Nanobody substitutions against a DUF2116 family Zn-ribbon protein

The surface this nanobody covers is an exposed beta strand near the target's C-terminus, a neighbouring hairpin tipped by proline and aspartate, and a loop off to one side. The target is a DUF2116 family Zn-ribbon domain-containing protein from Crocinitomicaceae. All structures and binding effects here, however plausible, are computed and have not been measured.

Target sequence: MKAVICENCKEEFKGRSNKKFCSSSCKNQFHNQRNKEKNALFTALNRQLQRNYSVLNQTFDIYRSSPVKLEILEKQGFSTDYHTHNFNAPDGSRYVMIYDLGYKHAFDNQVQIVQMEVELN

Starting nanobody: QVQLQESGGGLVQAGGSLRLSCAASGRGFSEYVMGWFRQAPGKEREFVAAVRGNGEPPYNADSVKGRFTISRDNAKNTVSLQMNSLKPEDTAVYYCAAQRTDYDTNRISVYWGQGTQVTVSS

Folding the sequences together gives this model.
């Protein structure tokens, strides 16, 4: 039996040289903390995407094809840092997409919101 | 709905020419903006050229300006891409695309072909 450092509590314990944790409790705590950190990051990103989609959807319901000042969207919590993908359309428009809704930049710091129809048919 | 079928791909030497064709089936061909995109291995699909059904001039990506010419024939429901002065960097799968826009609702539909391989050897 050799002195080994527990990967969770960082305390020395006696065990086989490849043992990572001093107890089942420390093993569970380590894995629970890693999962919590992964889930928090995932949750934060998904929450912002959902907010962006909701803001686009509400604004699209009102404005349709009419341009809208980007600041109106941002005032409602929209962030241009988060999107699902970019799409260069055949008509020359460059859309920033959030699922099936997106926007393109227009004159005077405005955006024009678009909805993609069912493309898979 | 529209279905698209590309043809005319193949192997060509650098400096050579190739003409791609895309046949569209379905109604309302003149309502679509027709375009060509390409995708090289490991790269994102990129715009090449497009032409509207309303007689406006076609437009091209800067990387192919002066070398590629898109044209359409509304009577035959076809769009073509004449590719001249080909370079190895033009090697890609070329996709035909058709876009319909409902300007009242600002909803768009885009339809894609299966693609045709173009390989430009040095």
């Amino acid at each position: 039996m050799k002195a080994v450092i527990c990967e969770n509590c960082k305390e020395e314990f006696k065990g086989r040289s490849n043992k990572k944790f001093c107890s089942s409790s420390c093993k569970n705590q380590f894995h629970n903390q890693r999962n919590k950190e992964k889930n928090a990051l995932f949750t934060a990103l998904n929450r912002q995407l959902q907010r962006n989609y909701s803001v686009l959807n509400q604004t699209f319901d009102i404005y349709r094809s009419s341009p809208v000042k980007l600041e109106i969207l941002e005032k409602q919590g929209f962030s241009t840092d988060y999107h699902t993908h970019n799409f260069n359309a055949p008509d020359g428009s460059r859309y920033v997409m959030i699922y099936d809704l997106g926007y393109k930049h227009a004159f005077d710091n405005q955006v024009q919101i678009v909805q993609m129809e069912v493309e898979l048919n | 709905q529209v279905q698209l079928q590309e043809s005319g791909g193949g192997l060509v030497q650098a400096g050579g020419s190739l003409r791609l064709s895309c046949a569209a089936s379905g109604r309302g061909f003149s309502e679509y903006v027709m375009g060509w995109f390409r995708q090289a291995p490991g790269k994102e699909r990129e715009f090449v050229a497009a032409v509207r059904g309303n007689g406006e001039p076609p437009y091209n990506a800067d990387s192919v300006k002066g070398r590629f010419t898109i044209s359409r024939d509304n009577a035959k429901n076809t769009v073509s891409l004449q590719m001249n002065s080909l370079k190895p960097e033009d090697t890609a799968v070329y996709y035909c695309a058709a876009q319909r826009t409902d300007y009242d609702t600002n909803r768009i539909s885009v339809y894609w072909g299966q693609g045709t391989q173009v390989t430009v050897s040095s």

Numbering is sequential along each chain, so it does not follow antibody conventions. At the start, binder CDR3 residues N106 to V110 run alongside the target strand from I113 to E117. Binder V33, F37, R52, Y59 and Q99 gather around the target's P90 and D91, while its R64 and S65 form part of the side loop. Every substitution is in the binder, and each mutant is made from and compared with the reference, meaning the best design so far.

1. The likely effect of Y59L with N106D is that modelled binding gets neither stronger nor weaker. Y59, in CDR2, hydrogen-bonds to the backbone of target P90 and D91, whereas leucine only grazes D91 and G92. Aspartate at 106 gives up the asparagine's hydrogen bonds to target I113 and Q115 and rests against F60, R64 and S65. Its negative charge may suit the arginine and offset those losses. The starting design remains the reference.

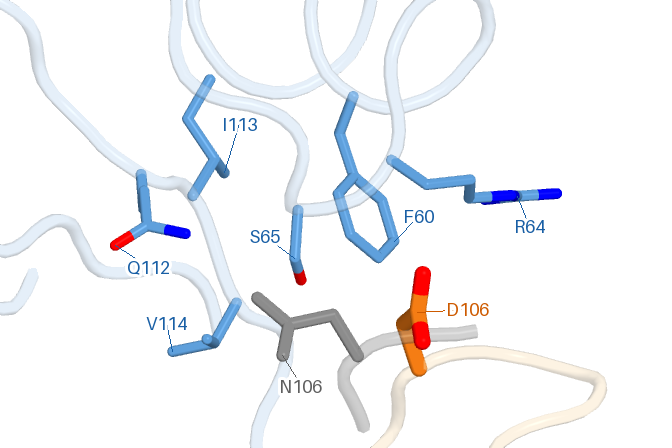
N106D near target F60, R64 and S65, with the old side chain in gray, the new one in orange and target residues in blue. Each close-up shows one of several predicted models, with close polar atoms joined by dashes; the text follows the consensus of the predictions, so the two can differ.

2. According to the structural model, Q99N with S109R greatly decreases binding. Q99, in CDR3, lies against target P90 and D91 and hydrogen-bonds to both the backbone and side chain of D91, while S109 touches target E117. The mutant cannot be placed reliably, so its contacts are unknown. Asparagine may be too short to reach D91, but the arginine could also be responsible. Neither is kept.

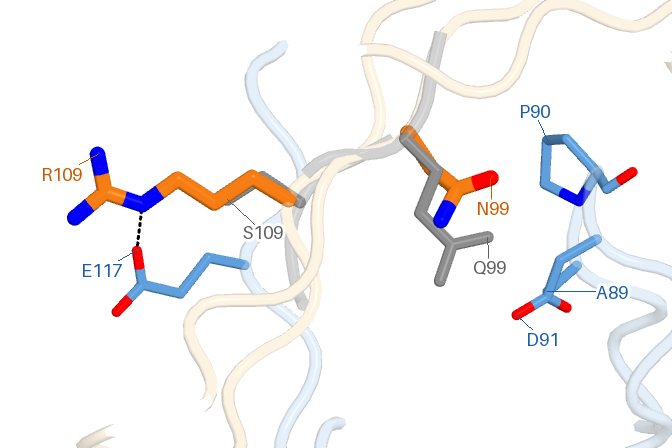
Q99N and S109R with target A89, P90, D91 and E117.

3. After D104N and I108P, the binder is predicted to show a large loss in affinity relative to the reference. D104 only brushes target R64, but I108 nestles against target Y95, V114 and M116 and pairs its backbone with Q115 and E117. No dependable bound structure emerges. Proline is the likelier cause, since it lacks the backbone NH used in strand pairing. The pair is dropped.

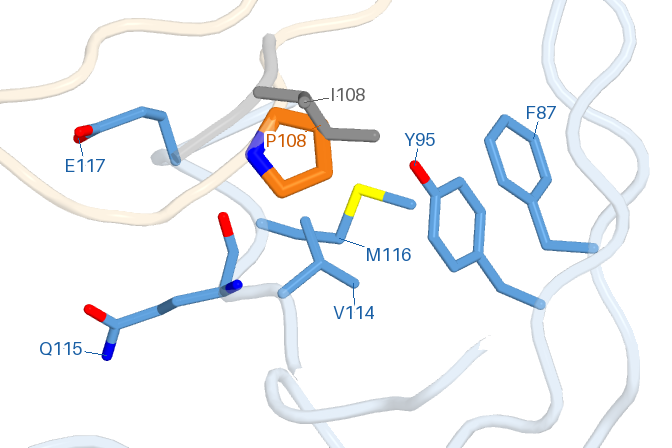
I108P laid onto the earlier design's pose, beside target Y95, V114, Q115, M116 and E117.

4. The likely effect of Y59E with Y111R is that predicted binding stays about the same. Glutamate at 59 loses the tyrosine's hydrogen bonds and makes only glancing contact with target D91 and G92. In CDR3, Y111 has no lasting contact, while arginine there forms a salt bridge with target E119. The changes may cancel, or both may matter little, as exposed salt bridges often do. The reference is unchanged.

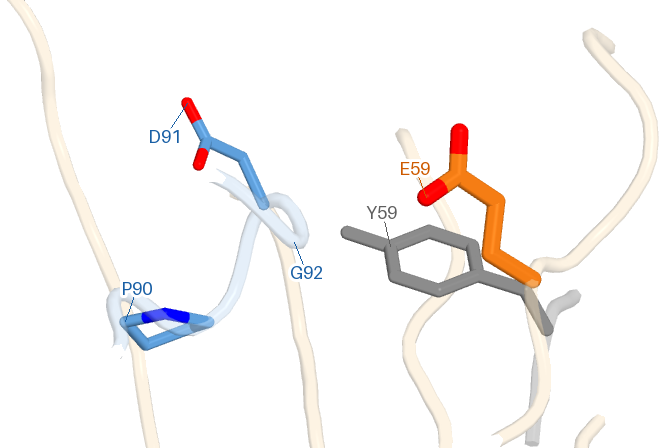
Y59E next to target P90, D91 and G92.

5. According to the structural model, R107K with I108N decreases binding. R107 hydrogen-bonds to target Q115 and lies along E117, close to the like charge of R64. The mutant's placement is too uncertain to read new contacts from it. Lysine retains the charge, whereas asparagine offers a polar amide to the hydrophobic patch of target Y95, V114 and M116. That makes 108 the more plausible source of the loss, and neither substitution is carried forward.

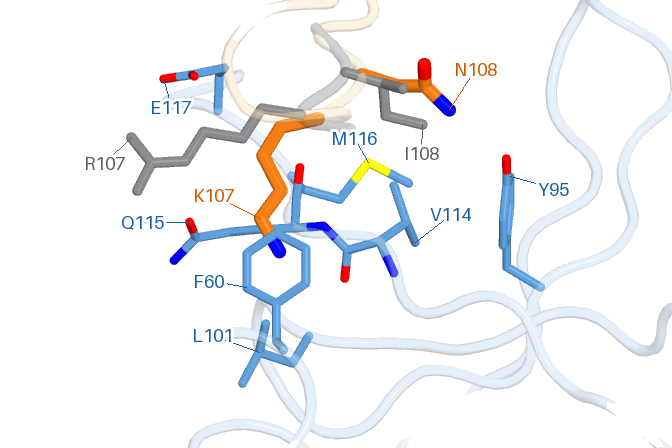
I108N and R107K laid onto the earlier design's pose, with target Y95, V114, Q115, M116 and E117.

6. After S109I, the binder is expected to roughly match the reference in affinity. Serine sits against target E117, and isoleucine makes only light contact with it despite being larger. The added hydrocarbon apparently finds little to bury against, so S109 stays.

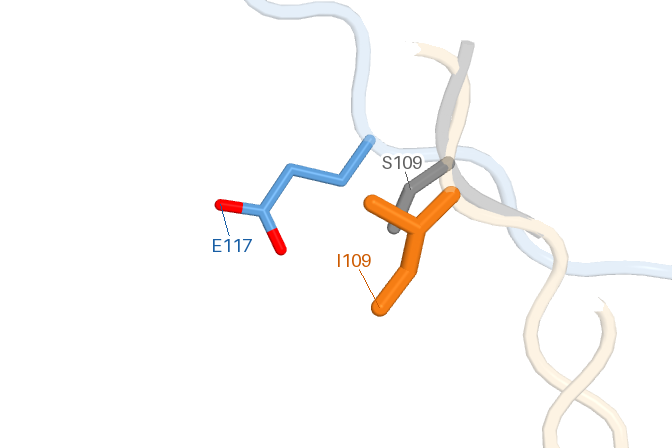
S109I beside target E117.

7. The likely effect of Y103T with I108V is that modelled binding gets stronger. In CDR3, position 103 goes from skimming target S65 to making a backbone hydrogen bond with it. Valine at 108 preserves the strand pairing and the contacts with target V114 and M116, but no longer reaches Y95. Binder F37 also loses touch with target N88. A smaller branched side chain may let the strands settle together more comfortably, though the two effects are not separated here. This mutant becomes the reference.

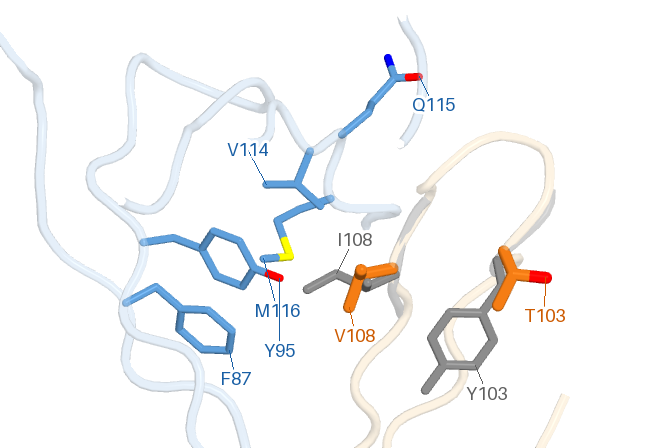
I108V and Y103T, with target F87, Y95, V114, Q115 and M116.

8. According to the structural model, N106I with S109G sharply decreases binding. N106 touches target S65, hydrogen-bonds to the I113 backbone and pairs with Q115, and S109 contacts target E117. The mutant has no trustworthy bound arrangement. Isoleucine may fit poorly where both asparagine and aspartate are accommodated, and glycine may make the pairing strand too flexible. Both are discarded.

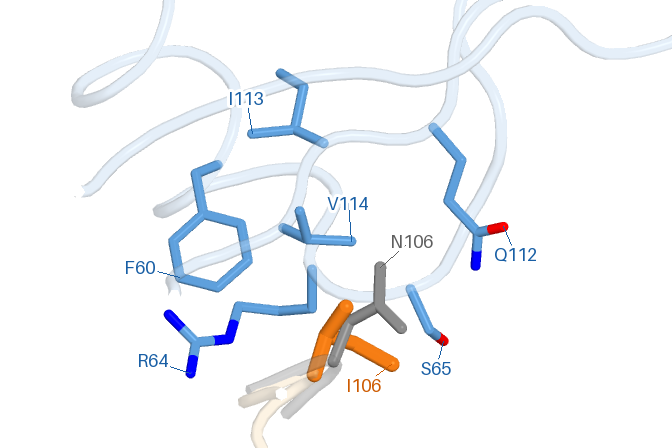
N106I among target F60, R64, S65, I113 and V114.

9. After R107I, the binder is predicted to gain affinity over the reference. Isoleucine still lies against target Q115 and E117, but gives up the arginine's hydrogen bond to Q115 and its salt bridge with E117. It also removes a positive charge from beside target R64. Elsewhere, binder T105 gains a backbone hydrogen bond to R64, V110 pairs with E117, and F37 regains target N88. Relief of repulsion and isoleucine's preference for strands probably outweigh the lost polar contacts. R107I joins the reference.

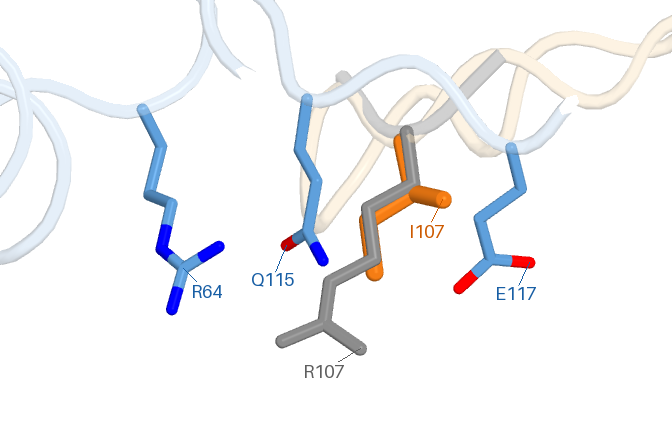
R107I with target R64, Q115 and E117.

10. The likely effect of I107R with V108I is that computed binding gets much weaker. These reversions restore the hydrogen bond from 107 to target Q115 and the contact from 108 to target Y95, but also the like-charge approach to R64. Binder T105 loses its bond to R64, and V110 loses its pairing with target E117 and E119. Extended backbone pairing seems to be worth more than the recovered side-chain contacts. I107 and V108 stay.

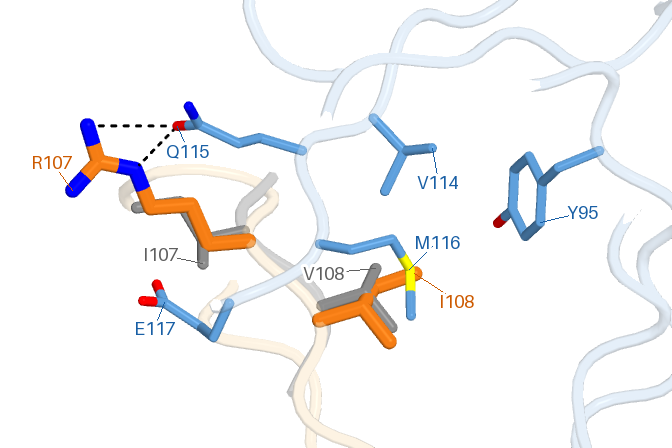
V108I and I107R beside target Y95, V114, Q115, M116 and E117.

11. According to the structural model, Y59V with D104T leaves binding essentially unaffected. In this reference Y59 only grazes target G92, and valine makes no consistent contact. Aspartate and threonine at 104 both just brush target R64, so there seems to be little to lose at either position. The reference stands.

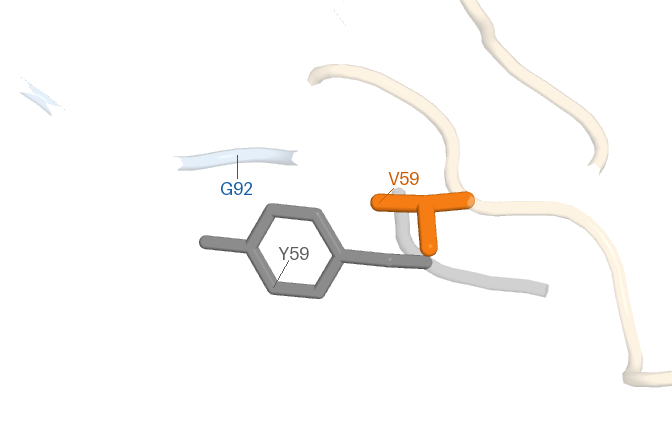
Y59V near target G92.

12. After T103A, the binder is expected to show parity in affinity with the reference. Both residues make only marginal contact with target S65 in this comparison. The threonine side chain therefore appears dispensable, which fits its earlier bond to S65 coming from the backbone. With no gain from alanine, T103 remains.

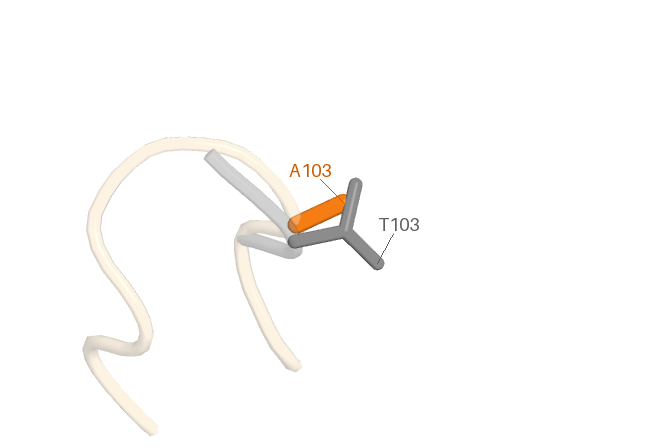
T103A, with no target residue near enough to be drawn.

13. The likely effect of S109Y with V110L is that predicted binding gets stronger. Tyrosine replaces the serine's hydrogen bond to target E117 with packing against that residue. Leucine retains the valine's contacts with target F87 and P90 and its pairing with E117 and E119, and also reaches V118. Framework W112 of the binder now meets target L120. Fuller hydrophobic packing is a reasonable explanation, although neither substitution can take the credit alone. Both enter the reference.

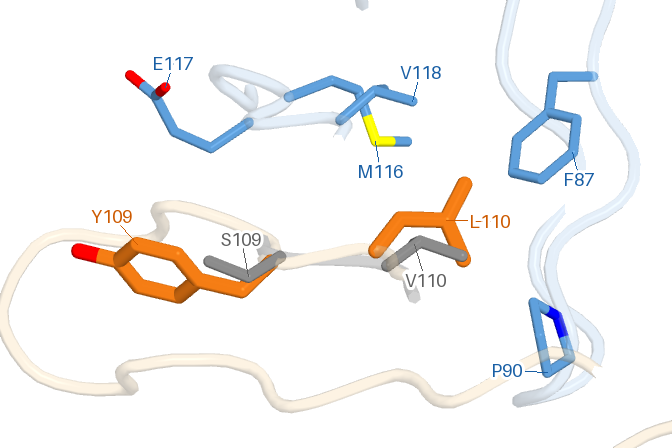
V110L and S109Y with target F87, P90, M116, E117 and V118.

14. According to the structural model, Q99G greatly decreases binding. Glycine removes the side chain that lies against target P90 and hydrogen-bonds to D91, and the mutant cannot be positioned with confidence. As a single substitution, it points to Q99 as an anchor, though extra loop flexibility may contribute. Q99 is retained.

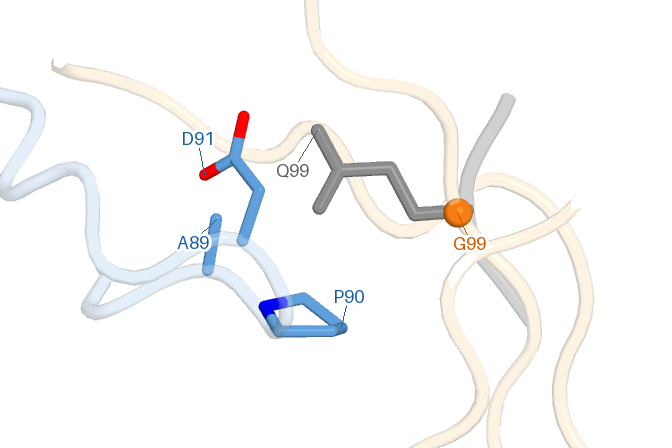
Q99G laid onto the earlier design's pose, near target A89, P90 and D91.

15. After Y59A and Y111N, the binder is predicted to have about the same affinity as the reference. Y59 here hydrogen-bonds to the backbone of target P90 and G92, and alanine loses contact altogether. At 111, packing against target E119 gives way to a hydrogen bond with it. Along with the earlier mutants, this suggests that Y59 contributes less than its contacts imply. Both tyrosines stay.

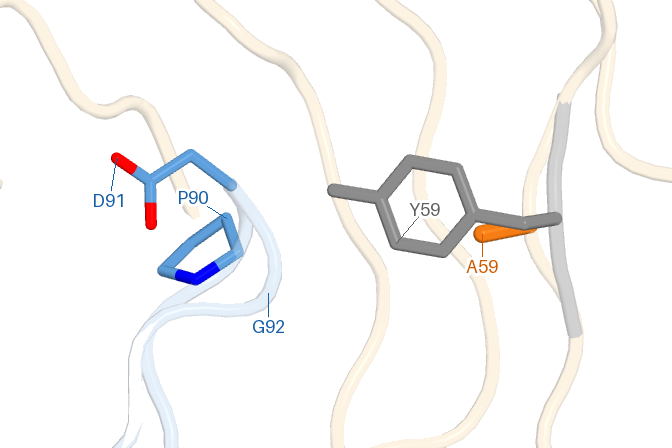
Y59A beside target P90, D91 and G92.

16. The likely effect of Q99M is that modelled binding gets weaker. Methionine fills similar space, touching target A89, P90 and D91, but lacks the glutamine's hydrogen bonds to D91. Binder F37, T103 and L110 also lose their respective contacts with target N88, S65 and P90, while N106 picks up R64. Bulk alone apparently cannot replace the amide, and the substitution is not kept.

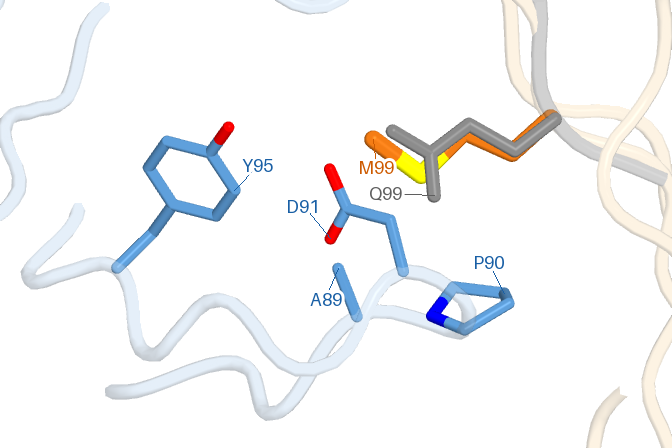
Q99M with target A89, P90, D91 and Y95.

The best design overall is mutant 13, which carries Y103T, R107I, I108V, S109Y and V110L. It is predicted to bind far better than the starting nanobody, and its interface is modelled with confidence. Backbone pairing now continues through binder W112 to target E119 and N121.

Final nanobody: QVQLQESGGGLVQAGGSLRLSCAASGRGFSEYVMGWFRQAPGKEREFVAAVRGNGEPPYNADSVKGRFTISRDNAKNTVSLQMNSLKPEDTAVYYCAAQRTDTDTNIVYLYWGQGTQVTVSS

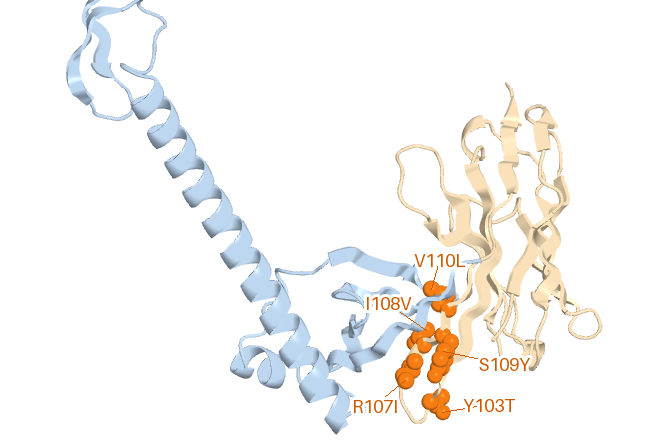
The whole final complex, with the target in pale blue, the binder in pale orange and side chains that differ from the start as orange spheres.

For this target, the predictions favor a CDR3 that pairs along the exposed strand from Q115 to N121, together with an anchor at the P90 and D91 turn. On the binder, that means glutamine at 99, whose amide reaches target D91, and an uncharged, strand-forming isoleucine at 107. A compact hydrophobic valine at 108 suits target V114 and M116. Tyrosine at 109 and leucine at 110 are favored as a pair, covering target E117, F87, P90 and V118. A small polar residue appears safest at 106, while 59, 103, 104 and 111 look more forgiving.

The predictions argue against removing the amide at 99 or placing arginine at 107, near target R64. Proline or asparagine at 108, isoleucine at 106, glycine or arginine at 109 and asparagine at 99 also look risky, though each is seen only alongside a second substitution.